# Shaping a nanobody against a nucleotidyl transferase domain

The target is a bacterial polymerase nucleotidyl transferase domain-containing protein.

Target sequence: MIMLIEKNKTHLEELCKKYHVQKLELFGSAVTNNFDPANSDLDFLVQFQPLNQGELFAFYFDFLNDLRSLFGLKIDLITLESVNNPHLKIAIAPQRKTLYAA

Starting nanobody, numbered sequentially along the chain: QVQLQESGGGLVQPGGSLRLSCSASGSISNIEATGWYRQALGKQRELVANIFSDGRTYYIDSVKGRFTISRDNAKNMVYLQMNSLKPEDTAVYFCNAMKRKSPYLSSFEQYWGQGTQVTVSS

Structure prediction before any mutation:
């Protein structure tokens, strides 16, 4: 799991800069040793730098598509706005790994 | 799944008006935004306007004051009224919907219509 991220670290950082990402974290099975490349999603938590509301969704989907292309895996991309949801905070709080911070 | 169907494209002279319509059907719960993108020949697709589930709207600067997005929830329709059309508005216009994957996640899928050609030429 970590080798896939490290192999692509430079490209990942370029994507984060391109789409004005403030912080990108990995969570879920990729950080809990339960990851199965054939069946697991890569789960990312993203915070964007301040953007216009319309720009946010455009950058979200373009970033998501570029992440899919970079890793060749199913990608689940969650914005930090949903982290204020108590149910989501409980689900992702145990383990997260920061991959990029602006 | 969400199905989107556009209509209302065509050929119009500069200064003219067109109204695009987008019909949404299928599993349309949890739609966060519906809107319009356009792609001119040789250019990347660009956002034009969005209307969000709470009624807020967004427009790119080049269309502000000329285009108006609106929604009829009873008919599951979204409209783009395009006034004062310019040759630079010539493009294929696509309806787009952004659906939340679940009530607990800010994680989204998007759906596209087939596109409708708008041509502004004298």
């Amino acid at each position: 799991m970590i080798m896939l991220i490290e192999k692509n670290k430079t490209h990942l950082e370029e994507l984060c800069k391109k789409y004005h990402v403030q912080k990108l974290e990995l969570f879920g099975s990729a950080v809990t040793n339960n990851f199965d490349p054939a069946n697991s999603d890569l789960d990312f938590l993203v915070q964007f730098q301040p953007l216009n509301q319309g720009e946010l969704f455009a950058f979200y989907f373009d970033f998501l598509n570029d992440l899919r292309s970079l890793f060749g895996l199913k990608i689940d991309l969650i914005t930090l706005e949903s982290v204020n949801n108590p149910h989501l905070k409980i689900a992702i709080a145990p383990q997260r790994k920061t991959l990029y911070a602006a | 799944q969400v199905q989107l169907q556009e209509s209302g494209g065509g050929l119009v002279q500069p200064g003219g008006s067109l109204r695009l319509s987008c019909s949404a059907s299928g599993s349309i719960s949890n739609i966060e935004a519906t809107g319009w993108y356009r792609q001119a020949l040789g250019k990347q697709r660009e956002l034009v306007a969005n209307i969000f589930s709470d009624g807020r709207t967004y427009y790119i600067d080049s269309v502000k004051g000329r285009f108006t997005i609106s929604r009829d929830n009873a008919k599951n329709m979204v409209y783009l009224q395009m006034n004062s059309l310019k040759p630079e508005d010539t493009a294929v216009y696509f309806c787009n919907a952004m659906k939340r994957k679940s009530p607990y996640l800010s994680s989204f899928e998007q759906y596209w219509g087939q596109g409708t050609q708008v041509t502004v030429s004298s």

All structures and outcomes here come from computational prediction, and none from experiment.

## CDR3 and the target's F61 and T79

Trial 1, F52T/Y104I/Q110W in the binder, is expected to reduce affinity relative to the starting design, our first reference. Originally, F52 in CDR2 lies against target F57, while Y104 and Q110 in CDR3 meet target H87 and F61. The variant has no reliable placement, so we cannot separate the loss of two rings from the addition of a bulky one.

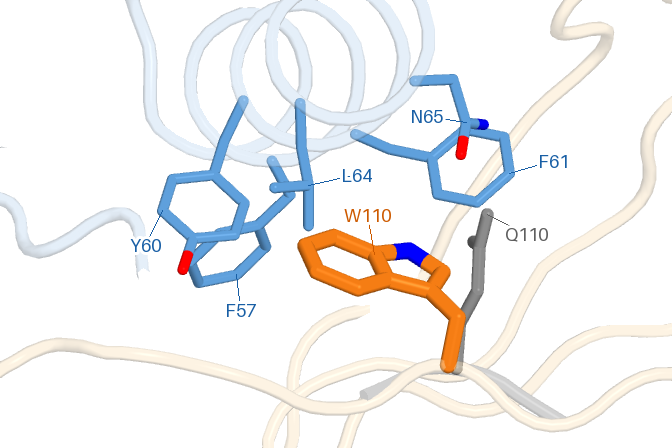
Q110W near target F57, Y60 and F61, with the old side chain gray, the new one orange and target residues blue. Each close-up shows one of several predicted models, with close polar atoms joined by dashes; the discussion ignores those that don't recur across predictions.

For trial 2, L105I/Q110L, lower affinity is also expected. L105 in CDR3 only grazes target I78 and L88, and Q110 rests on target F61. Leucine might seem a natural partner for that ring, but the variant's position is uncertain and the cause stays open.

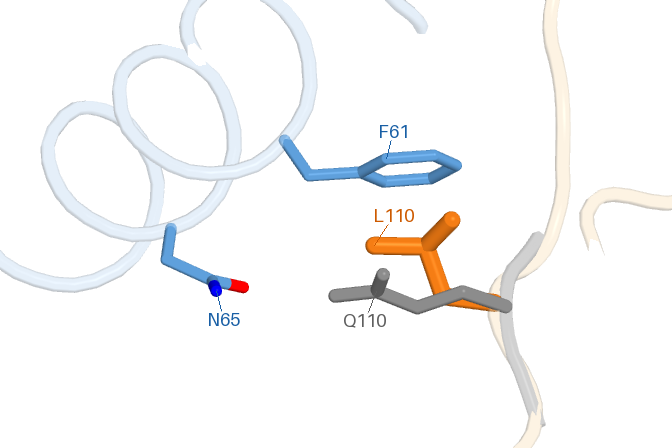
Q110L overlaid on the reference pose, near target F61 and N65.

Trial 3, R100K/S106N/S107I, all in CDR3, is expected to enhance affinity and becomes the reference. Position 100 has no lasting target contact either way. N106 keeps serine's backbone hydrogen bond to target T79 and adds another hydrogen bond to that residue. I107 trades a hydrogen bond with target D76 for packing against D76 and I78. Its branched, nonpolar side chain plausibly suits this strand, though the mutations share the credit.

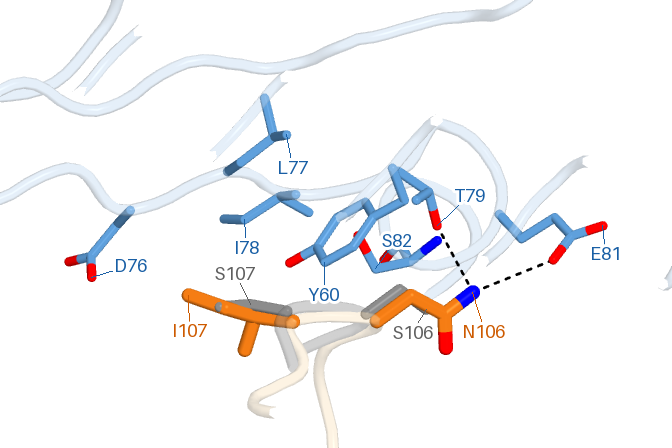
S106N/S107I beside target D76, I78 and T79.

## CDR2 and the helix bearing target F57

F52V/R56S, in trial 4, is expected to raise affinity further, and both mutations are kept. Valine touches target Q53 and F57 as phenylalanine did, while S56 gives up arginine's hydrogen bond to Q53. Binder Y58 leaves target N52, but binder A33 now reaches target F57, and binder N50 settles against target G54 and hydrogen-bonds to its backbone. Smaller side chains may let CDR2 sit closer to the helix.

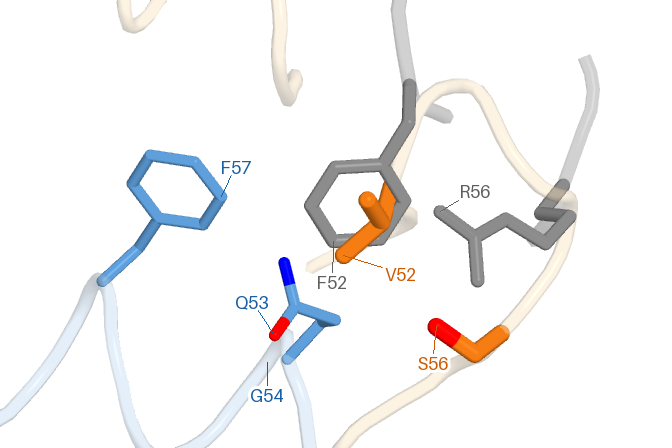
F52V/R56S facing target Q53, G54 and F57.

Trial 5, Y58L/F108Y, is expected to reduce affinity. L58 in CDR2 still meets target G54 and E55. Y108 in CDR3 retains the packing with target F57, Y60 and F61 and the backbone hydrogen bond to Y60. With the partners unchanged, the contacts do not explain the loss.

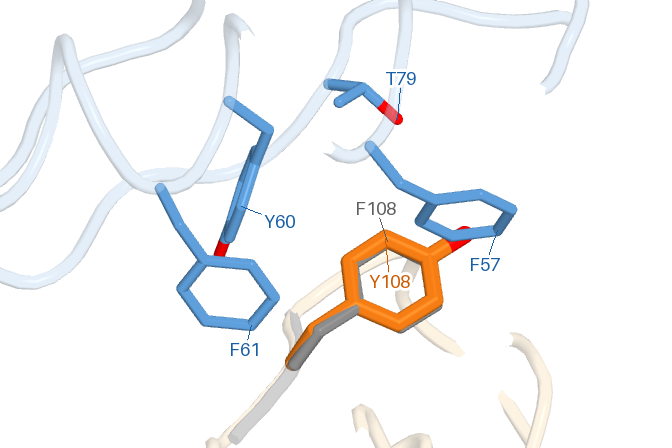
F108Y among target F57, Y60 and F61.

Trial 6, S29F/A33G/M98F, is expected to enhance affinity greatly, making it the new reference. In CDR1, position 29 stays clear of the target, and G33 loses alanine's contact with target F57. In CDR3, F98 inherits methionine's partners, target F57 and F61. A rigid ring may fit these aromatics better, perhaps with glycine making room, but neither mutation is tested alone. Elsewhere, binder D54 and Y58 gain target Q53 and F59 respectively, while binder E32 eases off target F57 and N106 loses a hydrogen bond to target S82.

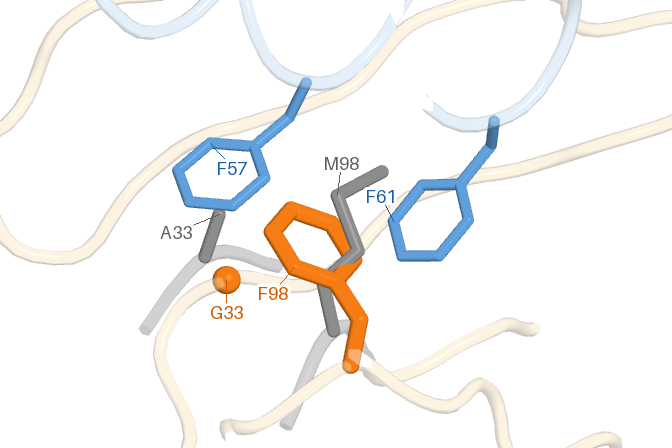
M98F/A33G near target F57 and F61.

A large drop in affinity is expected from trial 7, N50D/L105F. L105 only brushes target I78, whereas N50 bonds to the backbone of target G54. Aspartate cannot donate a hydrogen bond as asparagine can, and it brings a charge close to the helix. That explanation is tentative, since the variant cannot be placed with confidence.

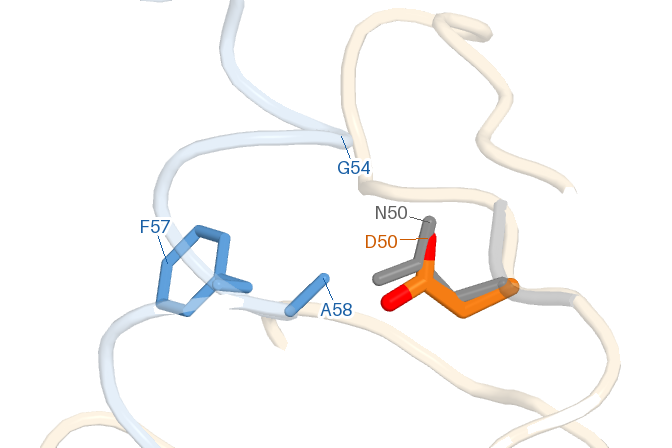
N50D overlaid on the reference pose, near target G54, F57 and A58.

## The two sides of the interface: helix and strand

Trial 8, Y58S/N106Y/Q110V, is expected to reduce affinity sharply. In the reference, Y58 spreads over target G54, E55, A58 and F59, N106 pairs with target T79, and Q110 meets target F61. Serine could hardly cover the same area as tyrosine, but no dependable pose emerges to show which change matters.

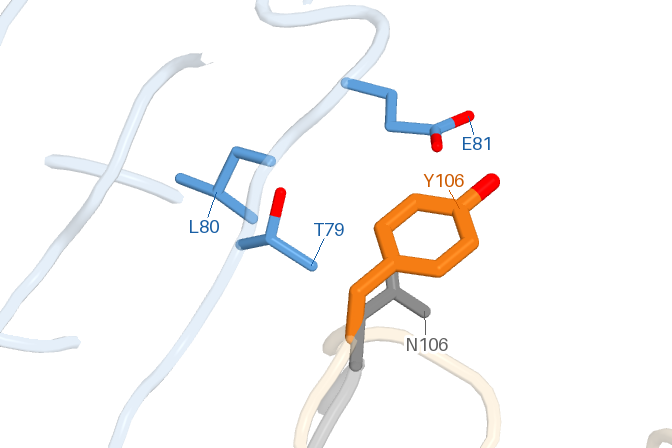
N106Y near target T79, L80 and E81.

With V52F/N106L/I107S, trial 9, expected affinity falls. L106 keeps the backbone bond to target T79 and reaches target V83 and L88. S107 hydrogen-bonds to target D76 and still touches I78. Binder K101 gains a salt bridge to D76, and S56 a hydrogen bond to target Q53. However, F52 now meets target G54, binder N50 loses its hold there, and binder D54 leaves Q53. The ring may be prying CDR2 away.

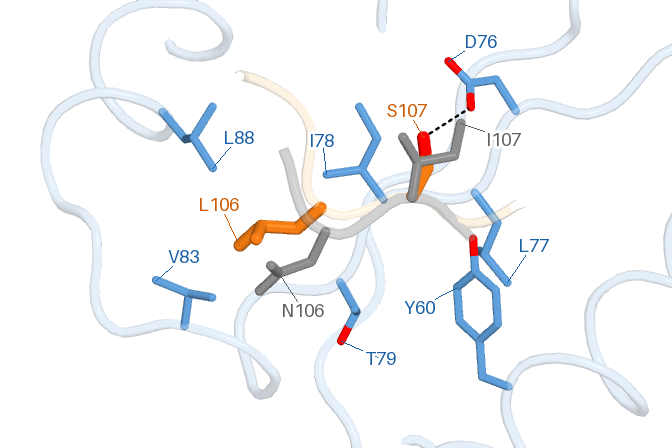
N106L/I107S near target D76, I78, T79, V83 and L88.

Trial 10, T57R/Y58R/L105V, is expected to weaken binding considerably. Binder positions 57 and 105 are peripheral before and after. R58 retains target G54 and E55 but loses A58 and F59, and framework residue L47 also loses target A58. Arginine seems a poor substitute for a ring over this nonpolar patch, and it forms no salt bridge with E55.

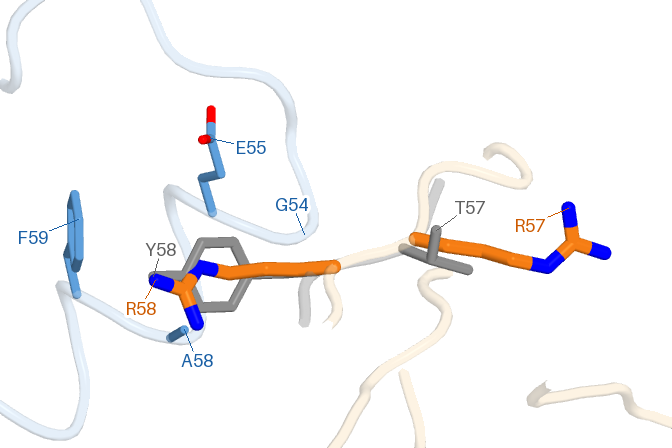
Y58R/T57R beside target G54, E55, A58 and F59.

Much lower affinity is expected for trial 11, V52F/N106G/I107R. R107 keeps isoleucine's partners, target D76 and I78, and adds a salt bridge to D76. G106 preserves the backbone bond to target T79 but lacks a side chain to lay against it. F52 again accompanies the loss of the binder's N50 and D54 contacts. An attractive charge pair does not rescue this combination.

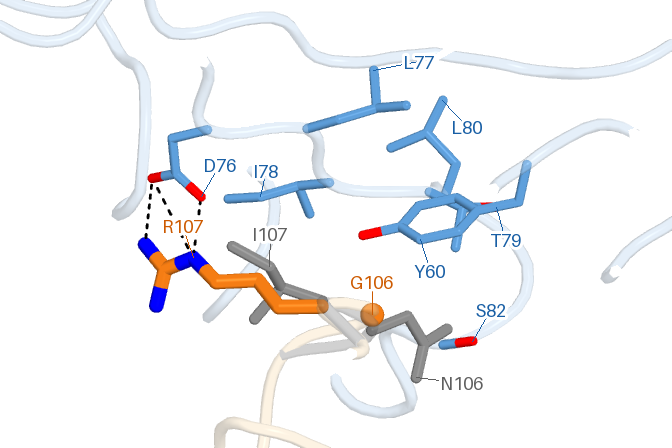
N106G/I107R along target D76, I78 and T79.

Trial 12, E32D/I107F/F108T, is expected to cut affinity steeply. Position 32 in CDR1 only skims target F57 with either acid. F107 has no persistent contact where isoleucine met target D76 and I78, and T108 keeps target F61 but loses F57 and Y60. Binder N106 also loses its backbone bond to target T79. Despite new contacts from V52, K100 and Y104, this suggests that CDR3 slips out of its seat.

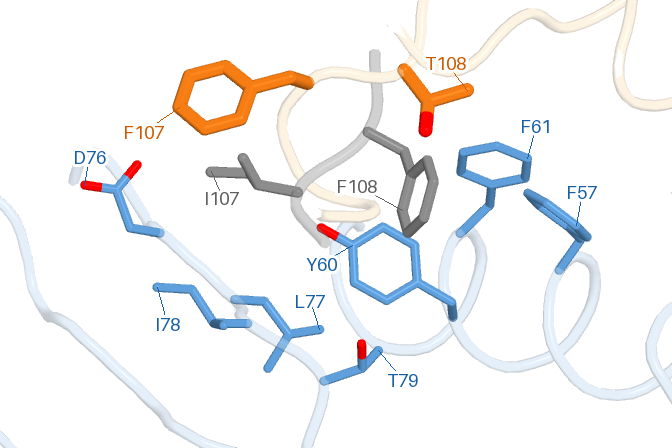
F108T/I107F near target F57, Y60, F61, D76 and I78.

Trial 13, V52P/S56V/N106D, is expected to leave affinity about the same, so the reference stays. Compact P52 keeps target Q53 and F57 and adds G54 without displacing binder N50. V56, where serine made only glancing contact, meets target N52 and forms a backbone hydrogen bond with G54. D106 maintains the pairing with target T79 but sits near the like-charged target E81. Binder I107 gains target L77, while Y58 loses target F59. Gains and costs may cancel.

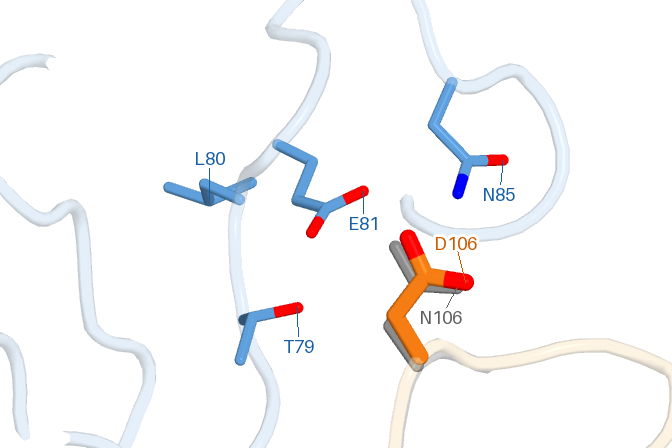
N106D near target T79 and E81.

In trial 14, V52F/Y104D/N106G is expected to reduce affinity strongly. Y104 has no stable contact in the reference, and aspartate only grazes target N85 and L88. G106 again holds target T79 by backbone alone. F52 reaches target G54 as the binder's N50 and D54 contacts disappear, reinforcing the suspicion of crowding.

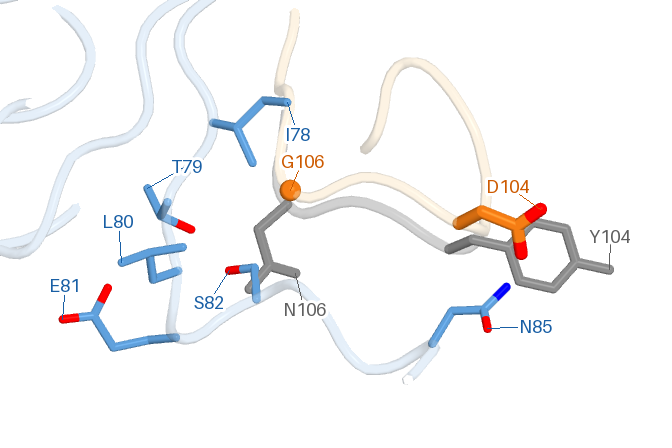
N106G/Y104D near target T79, E81, S82 and N85.

## Around target G54 and the aromatic patch

Trial 15, N50S/V52T/S56R, brings a large expected loss of affinity. The shorter S50 loses the hydrogen bond to target G54 and hardly reaches it. T52, valine-shaped but polar, keeps target Q53 and loses F57. R56 merely brushes Q53, much as serine did. Binder D54 leaves Q53 and Y58 leaves target A58 and F59, so CDR2 appears to loosen as a unit.

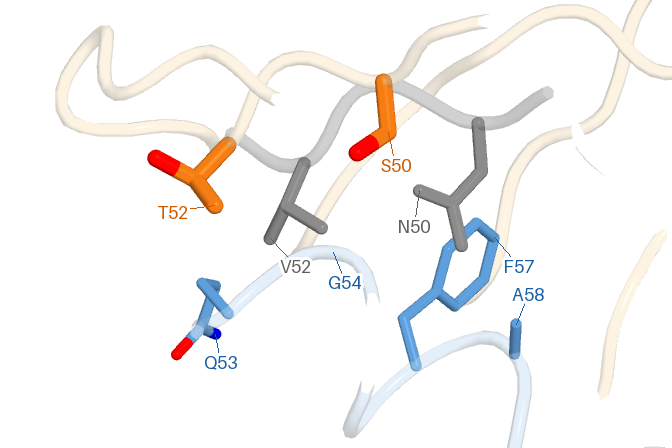
V52T/N50S facing target Q53, G54, F57 and A58.

N50G/I107Y/F108S, trial 16, is expected to reduce affinity greatly. It removes the amide that bonds to target G54, enlarges the residue against target D76 and I78, and strips away the ring among target F57, Y60 and F61. Any of these could be costly, and the modelled complex is too uncertain to decide.

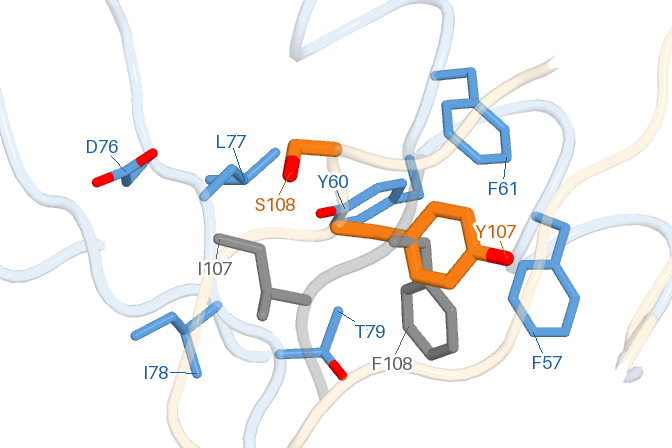
I107Y/F108S overlaid on the reference pose, near target F57, Y60, F61, D76 and I78.

For trial 17, S56Q/K101R/F108D, expected affinity is far lower. S56 only skirts target Q53 and G54, and K101 in CDR3 scarcely reaches target D76, whereas F108 nestles in the aromatic patch. Placing a carboxylate there is the likeliest problem, although no trustworthy pose confirms it.

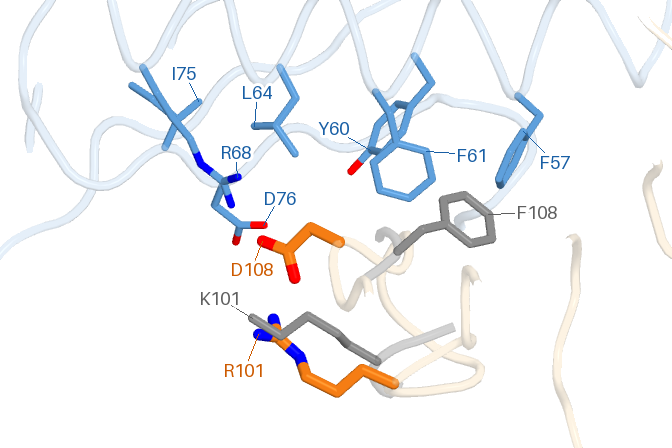
F108D/K101R near target F57, Y60, F61 and D76.

Trial 18, S56A/Y58I/F98L, is expected to lower affinity substantially. Position 56 is marginal in the reference, but Y58 covers the target helix and F98 meets target F57 and F61. Both replacements are nonpolar, so the flat shape of the rings may matter. The new arrangement is unresolved, leaving this an inference.

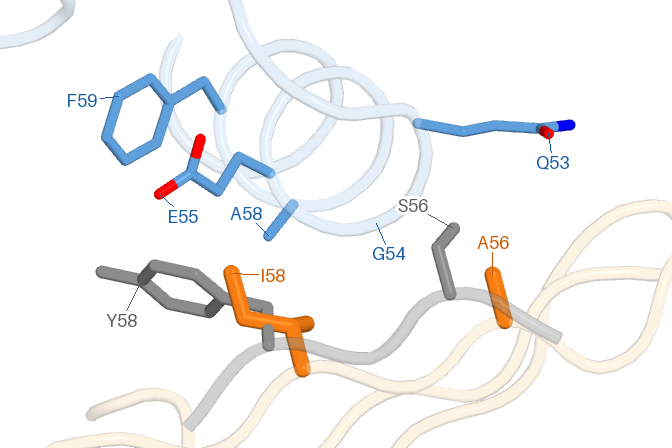
Y58I/S56A near target Q53, G54, E55, A58 and F59.

A large reduction in affinity is expected from trial 19, V52F/S56R/N106L. R56 turns serine's light touch on target Q53 into a hydrogen bond, and L106 keeps target T79 while adding L80. Yet F52 meets target G54, and binder N50 and D54 lose their contacts, as in every return to phenylalanine here.

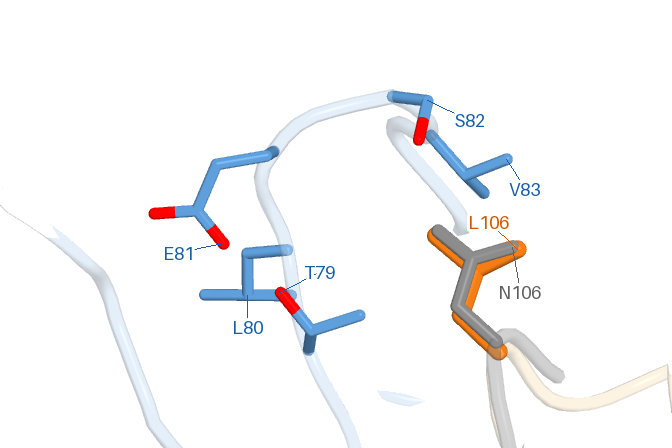
N106L near target T79, L80 and E81.

## What this target asks of a binder

The best design is the reference from trial 6. It carries S29F/A33G/F52V/R56S/M98F/R100K/S106N/S107I, has a confidently modelled interface, and is expected to bind far more tightly than the start.

Final sequence: QVQLQESGGGLVQPGGSLRLSCSASGSIFNIEGTGWYRQALGKQRELVANIVSDGSTYYIDSVKGRFTISRDNAKNMVYLQMNSLKPEDTAVYFCNAFKKKSPYLNIFEQYWGQGTQVTVSS

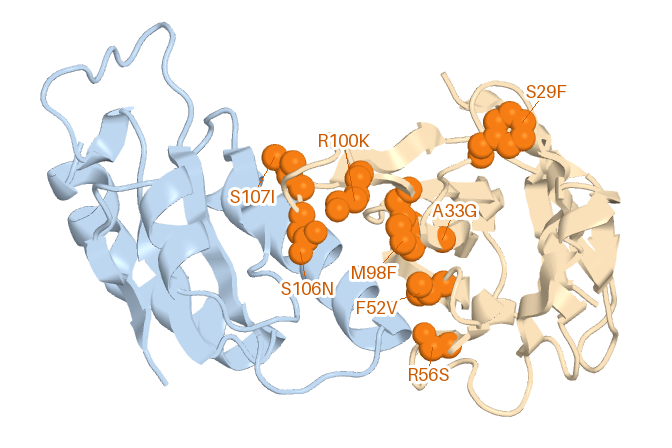
The final complex, with the target pale blue, the binder pale orange and side chains differing from the start as orange spheres.

At the target's aromatic patch of F57, Y60 and F61, the predictions favor phenylalanine at binder positions 98 and 108, with Q110 alongside F61. Near the start of that helix, they favor a compact, nonpolar residue at binder 52, with N50 bonding to the backbone of target G54 and binder D54 against target Q53. Binder Y58 covers target G54, E55, A58 and F59, supported by L47 on A58.

On the strand, the predictions favor a backbone pairing between binder 106 and target T79. Asparagine serves here, though several residues keep that bond. Isoleucine is the favored partner at binder 107 for target D76 and I78.

Since mutations always come in groups, these preferences are inferred. The predictions argue against a bulky ring at binder 52, replacing N50 or Y58, small or charged residues at 108, and giving up close packing to gain an isolated hydrogen bond or salt bridge.